# Nanobody design against a YozE SAM-like fold

The target is a YozE SAM-like fold from Microbacteriaceae, possibly one domain of a larger protein.

Target sequence: MTQTFPAWLRDQEKRDDEVGEFAQTFADRDDLPEHGGRSIYEGYFASEPASAQAGLDRAWMEFQAHPEPSATSDQPEGLR

Starting nanobody, numbered sequentially along the chain: QVQLQESGGGLVQAGGSLRLSCAASGILYRILGMAWYRQTPGKQRERIAIIFKSGRTYYVDSVKGRFTISRDDAKNTMYLQMNSLIPEDTAVYYCNLREAVGGTKERFWGRGTQVTVSS

The two are predicted to dock like this:
Amino acid sequence: MTQTFPAWLRDQEKRDDEVGEFAQTFADRDDLPEHGGRSIYEGYFASEPASAQAGLDRAWMEFQAHPEPSATSDQPEGLR
Amino acid sequence: QVQLQESGGGLVQAGGSLRLSCAASGILYRILGMAWYRQTPGKQRERIAIIFKSGRTYYVDSVKGRFTISRDDAKNTMYLQMNSLIPEDTAVYYCNLREAVGGTKERFWGRGTQVTVSS
């Protein structure tokens, strides 16, 4: 079973770190693309502050490292 | 259980200011963040500002530069300073608190306070 980035991100809202803060801020937006690779989400967040773009980078890295991501994009470096 | 009480709403002329407060009680676990939402009749409730334990804040564009969210952890109270108010700011304002319990989250809501901005 695959999980989309927005679906995974909504599950991160309970965290009190930067990924959790990013999730609490953005995961429930109505226009967040439900599917796509990193470039889709980079484009979506391009108009947000730099701190939101940094949050995306960290969240995407963890999403790619966790079980059954649905995206076909390249994985971030530094994954455990 | 967490209970939230808003205060500070009321009637104000355009260009004026108000300061909303949200006092929290009954906190059992870790606060993740606190937020202000607002709602006009017939529209969905909108989150307009959020402040995290880290102190990081986010604002929607319509209030950025005019509203400031802050928190006083010693009093478990969150504030929203609203400056340069316009009639479009008229709404019921709700505070929201997010608390972590193990691997789960809980969201708590206040009862709301009316803000009315007259021209």

All structures and binding outcomes here are computed predictions, with no experiments behind them.

## Side chains across the three CDRs

Problem: The starting binder, our current lead, has no reliable pose, so the contacts of its R56 in CDR2 are unknown. Could R56S give it a tighter predicted hold on the target?

Solution: No, the predicted hold is looser. The mutant's pose is also uncertain, so contacts cannot explain why.

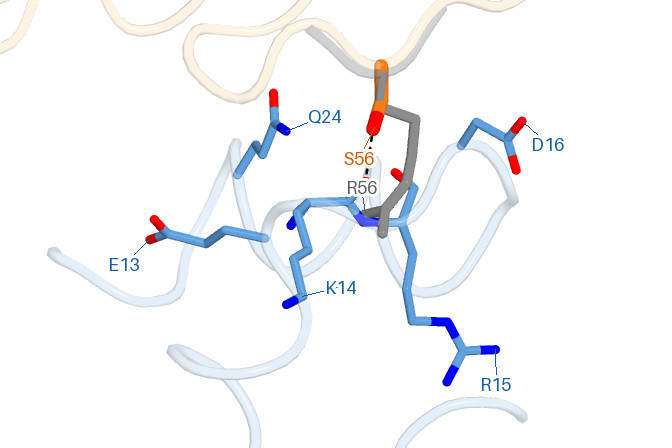
R56S near target E13, K14, R15, D16 and Q24, with the old binder laid onto the new pose, the old side chain gray, the new one orange and target residues blue. Throughout, dashed lines are the polar contacts of just the one model drawn; a bond that most other predictions lack is treated as absent in the text.

Problem: Binder S54, also in CDR2, has no known partner. Is S54Y a gain, a loss or neutral for predicted binding?

Solution: A predicted loss. Tyrosine is much bulkier than serine, but no dependable pose shows whether size is the trouble.

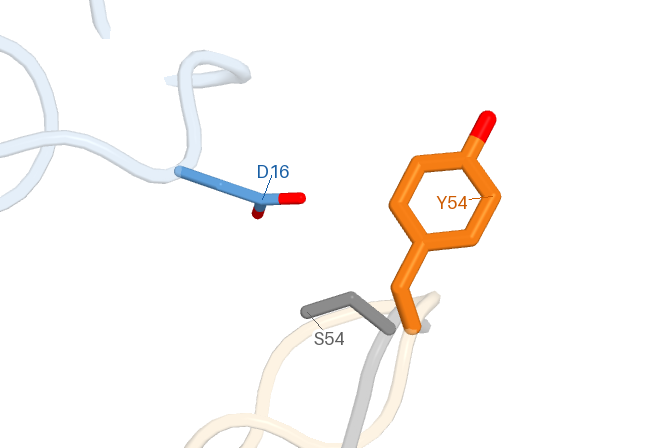
S54Y near target D16, with the old binder laid onto the new pose.

Problem: Binder K105 lies in CDR3, its contacts unresolved. Does predicted binding drop with K105R?

Solution: No, it holds about steady. The change preserves a long, positive side chain, and the pose stays uncertain.

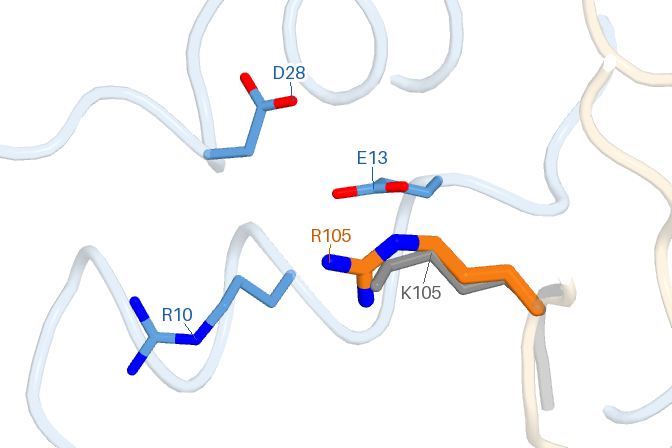
K105R near target R10, E13 and D28, with the old binder laid onto the new pose.

Problem: Binder R30 in CDR1 cannot be placed against the target either. Would R30N compromise the predicted hold?

Solution: Unlikely; the hold probably stays about the same. Removing this charge matters little in a binder that still lacks a settled pose.

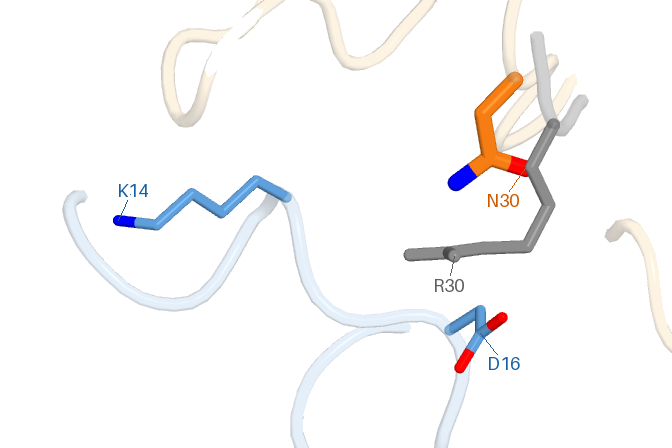
R30N near target K14 and D16.

Problem: Binder R98 in CDR3 has no established contacts. Could R98S tighten the predicted hold?

Solution: No, it loosens. Serine gives up arginine's reach and charge, though the modelled complex is too uncertain to show which matters.

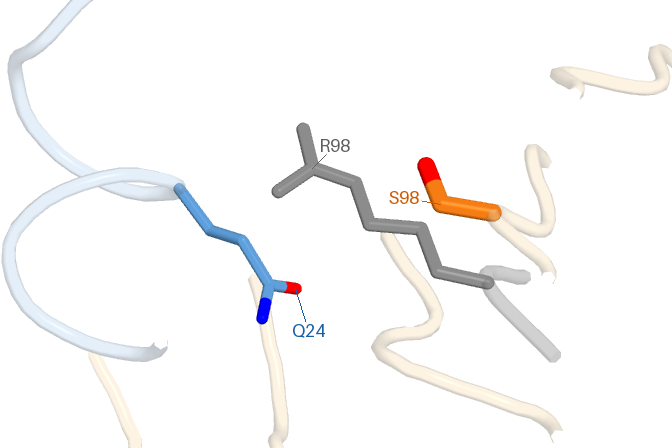
R98S near target Q24.

Problem: Binder I50 in CDR2 has no assigned partner. Is I50N a predicted gain, a loss or neutral?

Solution: Roughly neutral. Trading a hydrophobic side chain for a polar one leaves the pose unresolved, and the current lead remains the starting design.

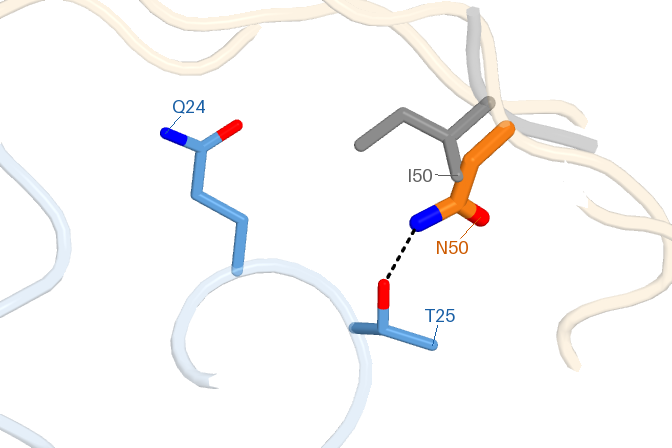
I50N near target Q24 and T25.

## CDR2 and CDR3

Problem: What binder F52 in CDR2 touches is unknown. Does predicted binding drop with F52Y?

Solution: Yes, it drops. The only addition is a hydroxyl, and without a trustworthy pose its cost is unexplained.

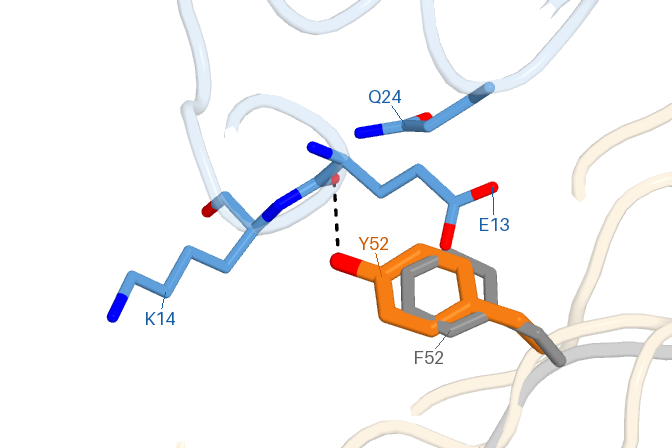
F52Y near target E13, K14 and Q24, with the old binder laid onto the new pose.

Problem: Binder R98 still has no defined contacts. Would R98I compromise the predicted hold?

Solution: Yes, it likely would, and the pose remains uncertain. Both a small polar and a branched hydrophobic replacement fare worse, suggesting that arginine's length or polar tip is useful.

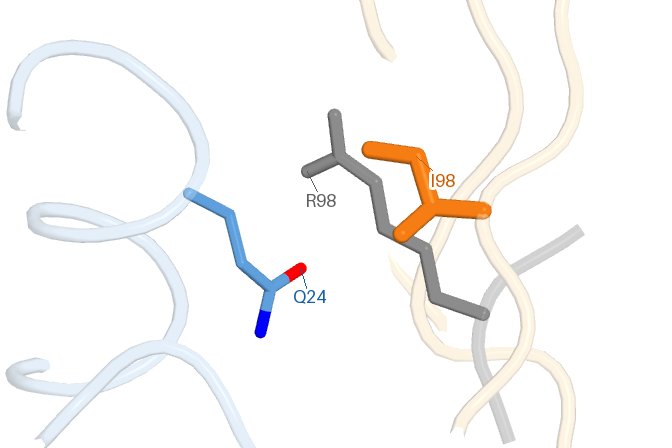
R98I near target Q24.

Problem: The partners of binder R56 remain unknown. Could R56W give a tighter predicted hold?

Solution: Yes, a tighter one, and a credible pose emerges. W56 rests against target E21, T25 and S51 and hydrogen-bonds to S51. Its broad ring probably anchors CDR2 by bridging these helical residues, which serine is too small to do. This mutant becomes the current lead.

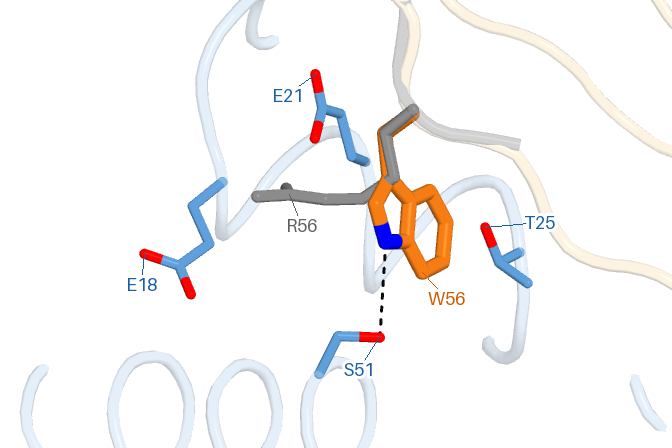
R56W near target E18, E21, T25 and S51.

Problem: In the current lead, binder K105 lies against target E13 and forms a salt bridge with it. Is K105L a predicted gain, a loss or neutral?

Solution: A large predicted gain. L105 packs against target E13, K14 and Q24. Elsewhere, binder L32 gains contact with target D16, binder K53 forms a salt bridge to D16, and binder R98 hydrogen-bonds to target Q24, while binder R107 loses its salt bridge to target D28.

Charged and polar residues have nonpolar stems, and leucine probably nestles among them better than lysine, letting the neighbouring loops settle. The current lead now carries R56W and K105L.

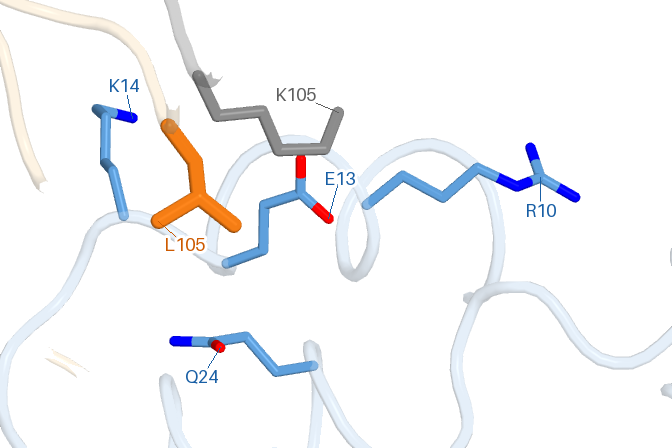
K105L near target R10, E13, K14 and Q24.

## The target surface from E13 to T25

Problem: Binder L32 in CDR1 leans on target K14 and D16, binder S54 hydrogen-bonds to target E21, and binder R107 in CDR3 pairs with target E13. Does predicted binding drop when L32P, S54L and R107S are combined?

Solution: Yes, it drops sharply, and the pose becomes unreliable. Proline may distort CDR1, leucine lacks serine's hydroxyl, and serine cannot form a salt bridge. The three changes come together, so none can be singled out.

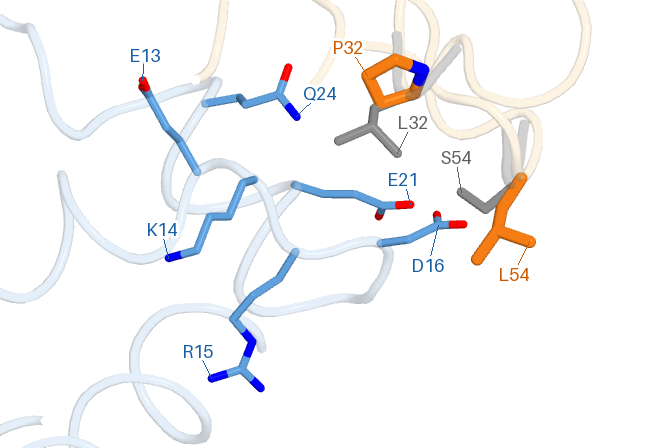
L32P and S54L near target E13, K14, R15, D16, E21 and Q24, with the mutant laid onto the earlier design's pose.

Problem: Binder K53 in CDR2 forms a salt bridge with target D16. Would K53F compromise the predicted hold?

Solution: Yes, it likely would. F53 finds no lasting partner on the target, presumably because a nonpolar ring offers an aspartate little in place of a positive charge.

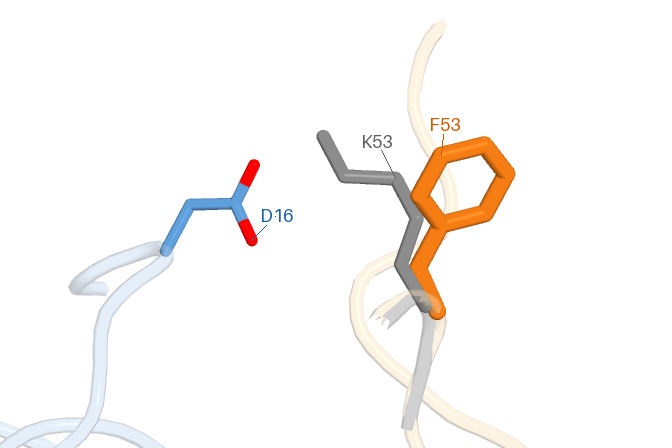
K53F near target D16.

Problem: Binder G102 in CDR3 makes no consistent contact with the target. Could G102D tighten the predicted hold?

Solution: No, the hold stays similar. D102 does not engage the target either, so its charge probably sits too far away to matter. The current lead is unchanged.

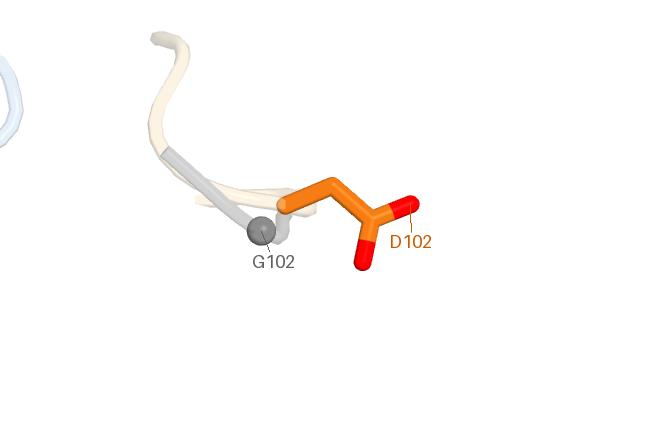
G102D, with no target residue close enough to be drawn.

Problem: In the current lead, binder F52 packs against target E21 and Q24. In this setting, is F52Y a predicted gain, a loss or neutral?

Solution: A large predicted loss. Y52 keeps that packing and adds hydrogen bonds to the backbone of target E21 and T25 and to the T25 side chain, while binder L105 loses contact with target K14.

The new bonds do not explain the decline. Accommodating the hydroxyl may shift the binder or cost more in lost hydration than it repays. Tyrosine fares worse here in both backgrounds, so extra hydrogen bonds need not mean a better interface.

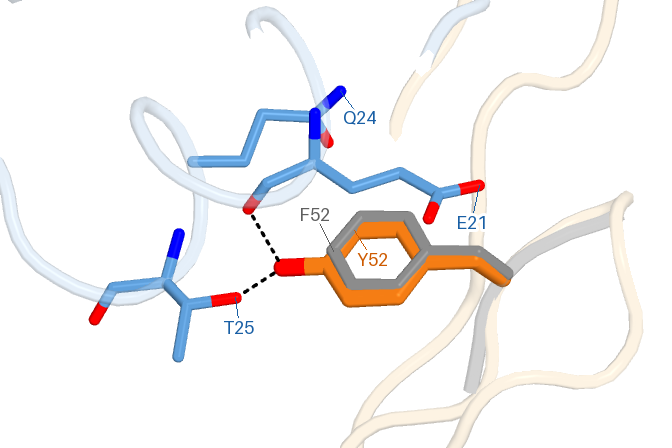
F52Y near target E21, Q24 and T25.

Problem: Binder W56 covers target E21, T25 and S51 and hydrogen-bonds to S51. Does predicted binding drop with W56S?

Solution: Yes, steeply. S56 only grazes target E21, and binder Y58 loses its packing against target E48. This supports the idea that the large ring both supplies contact surface and steadies neighbouring CDR2 residues.

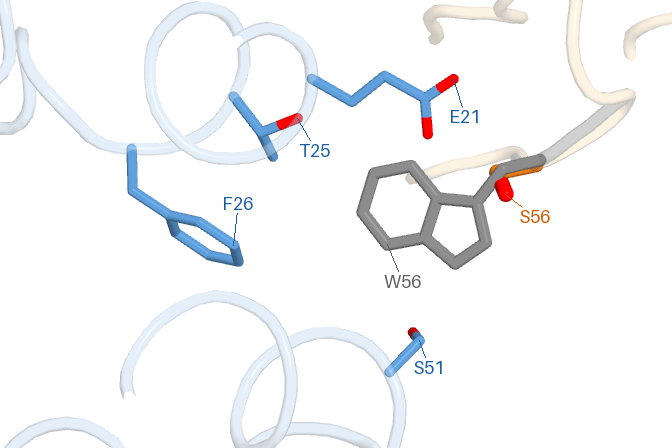
W56S near target E21, T25, F26 and S51.

Problem: Binder L105 sits against target E13, K14 and Q24. Would L105F compromise the predicted hold?

Solution: Yes, it likely would. F105 retains target E13 and K14 but loses Q24, and the salt bridge from binder K53 to target D16 disappears. Shape seems to matter as well as hydrophobicity, with leucine fitting better than a larger, flat ring.

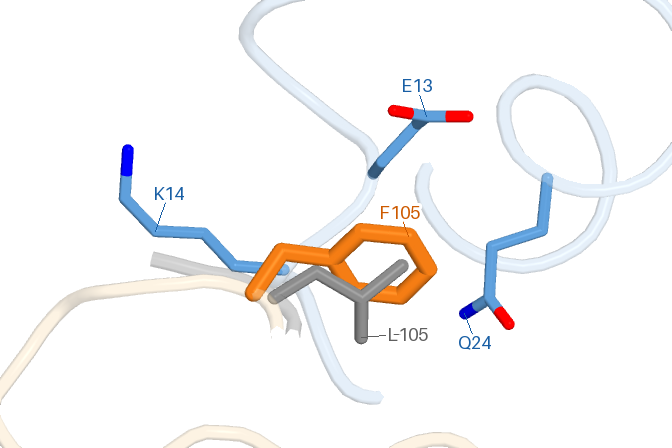
L105F near target E13, K14 and Q24.

## Around the target's loops

Problem: Binder R30 only brushes target D16, binder K53 forms a salt bridge with D16, and binder A100 in CDR3 scarcely reaches target K14. Could R30K, K53R and A100Q together tighten the predicted hold?

Solution: Yes, it tightens. K30 and R53 both form salt bridges with target D16, and Q100 hydrogen-bonds to the backbone of target K14. A second charge partner and a longer polar side chain plausibly secure this target loop, though the individual contributions cannot be separated. All three changes enter the current lead.

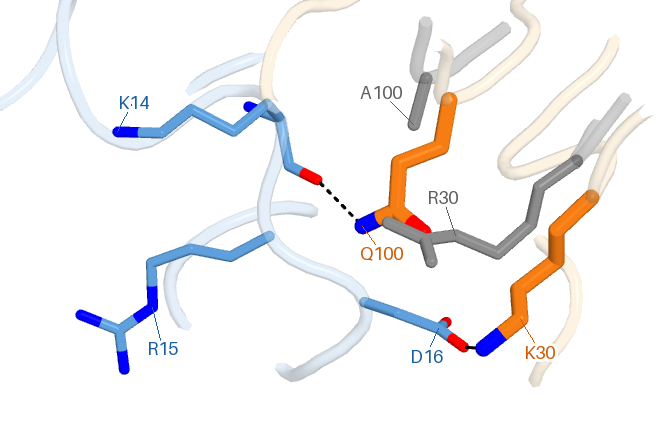
A100Q and R30K near target K14, R15 and D16.

Problem: Binder R53 pairs with target D16, and binder L105 packs against target E13, K14 and Q24. Binder Y58 in CDR2 contacts target T25, F26, E48 and P49 and hydrogen-bonds to target R29 and E48. Is the combination of R53N, Y58K and L105E a predicted gain, a loss or neutral?

Solution: A large predicted loss, with no reliable pose remaining. The mutant removes a positive charge and a well-connected ring, and puts an acid where leucine lay beside target E13. Any of these could contribute, and the current lead stands.

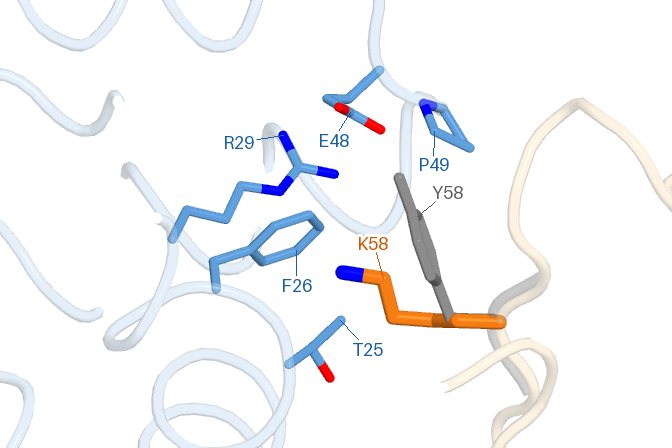
Y58K near target T25, F26, R29, E48 and P49, with the mutant laid onto the earlier design's pose.

## What this target asks of a binder

The best design carries R30K, K53R, R56W, A100Q and K105L. It is predicted to bind far better than the start, with a confidently modelled interface.

Final sequence: QVQLQESGGGLVQAGGSLRLSCAASGILYKILGMAWYRQTPGKQRERIAIIFRSGWTYYVDSVKGRFTISRDDAKNTMYLQMNSLIPEDTAVYYCNLREQVGGTLERFWGRGTQVTVSS

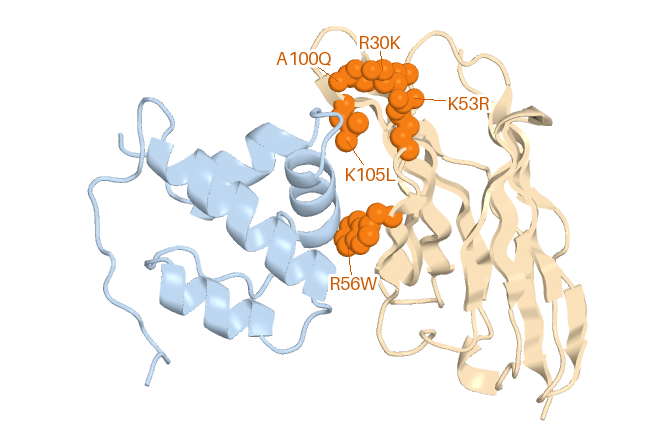
The final complex, with the target pale blue, the binder pale orange and side chains that differ from the start as orange spheres.

The predictions favor well-fitted hydrophobic side chains on this largely polar surface. The clearest cases are tryptophan at binder 56, across target E21, T25 and S51, and leucine at binder 105, against target E13, K14 and Q24. Binder F52 packs on target E21 and Q24, while binder Y58 spans target T25, F26, E48 and P49, although Y58 is never changed alone.

Around these, the models favor a positive charge at binder 53 for target D16, joined by binder K30, with binder L32 resting on the same loop. Binder R107 pairs with target E13. Hydrogen bonds run from binder S54 to target E21, binder R98 to target Q24, binder Q100 to the target K14 backbone, and binder framework residue R47 to the backbone of target Q24 and T25.

On the binder, the predictions disfavor serine at 56, tyrosine at 52, phenylalanine at 53 or 105, and a return to lysine at 105. With less structural support, they also argue against tyrosine at 54 and serine or isoleucine at 98.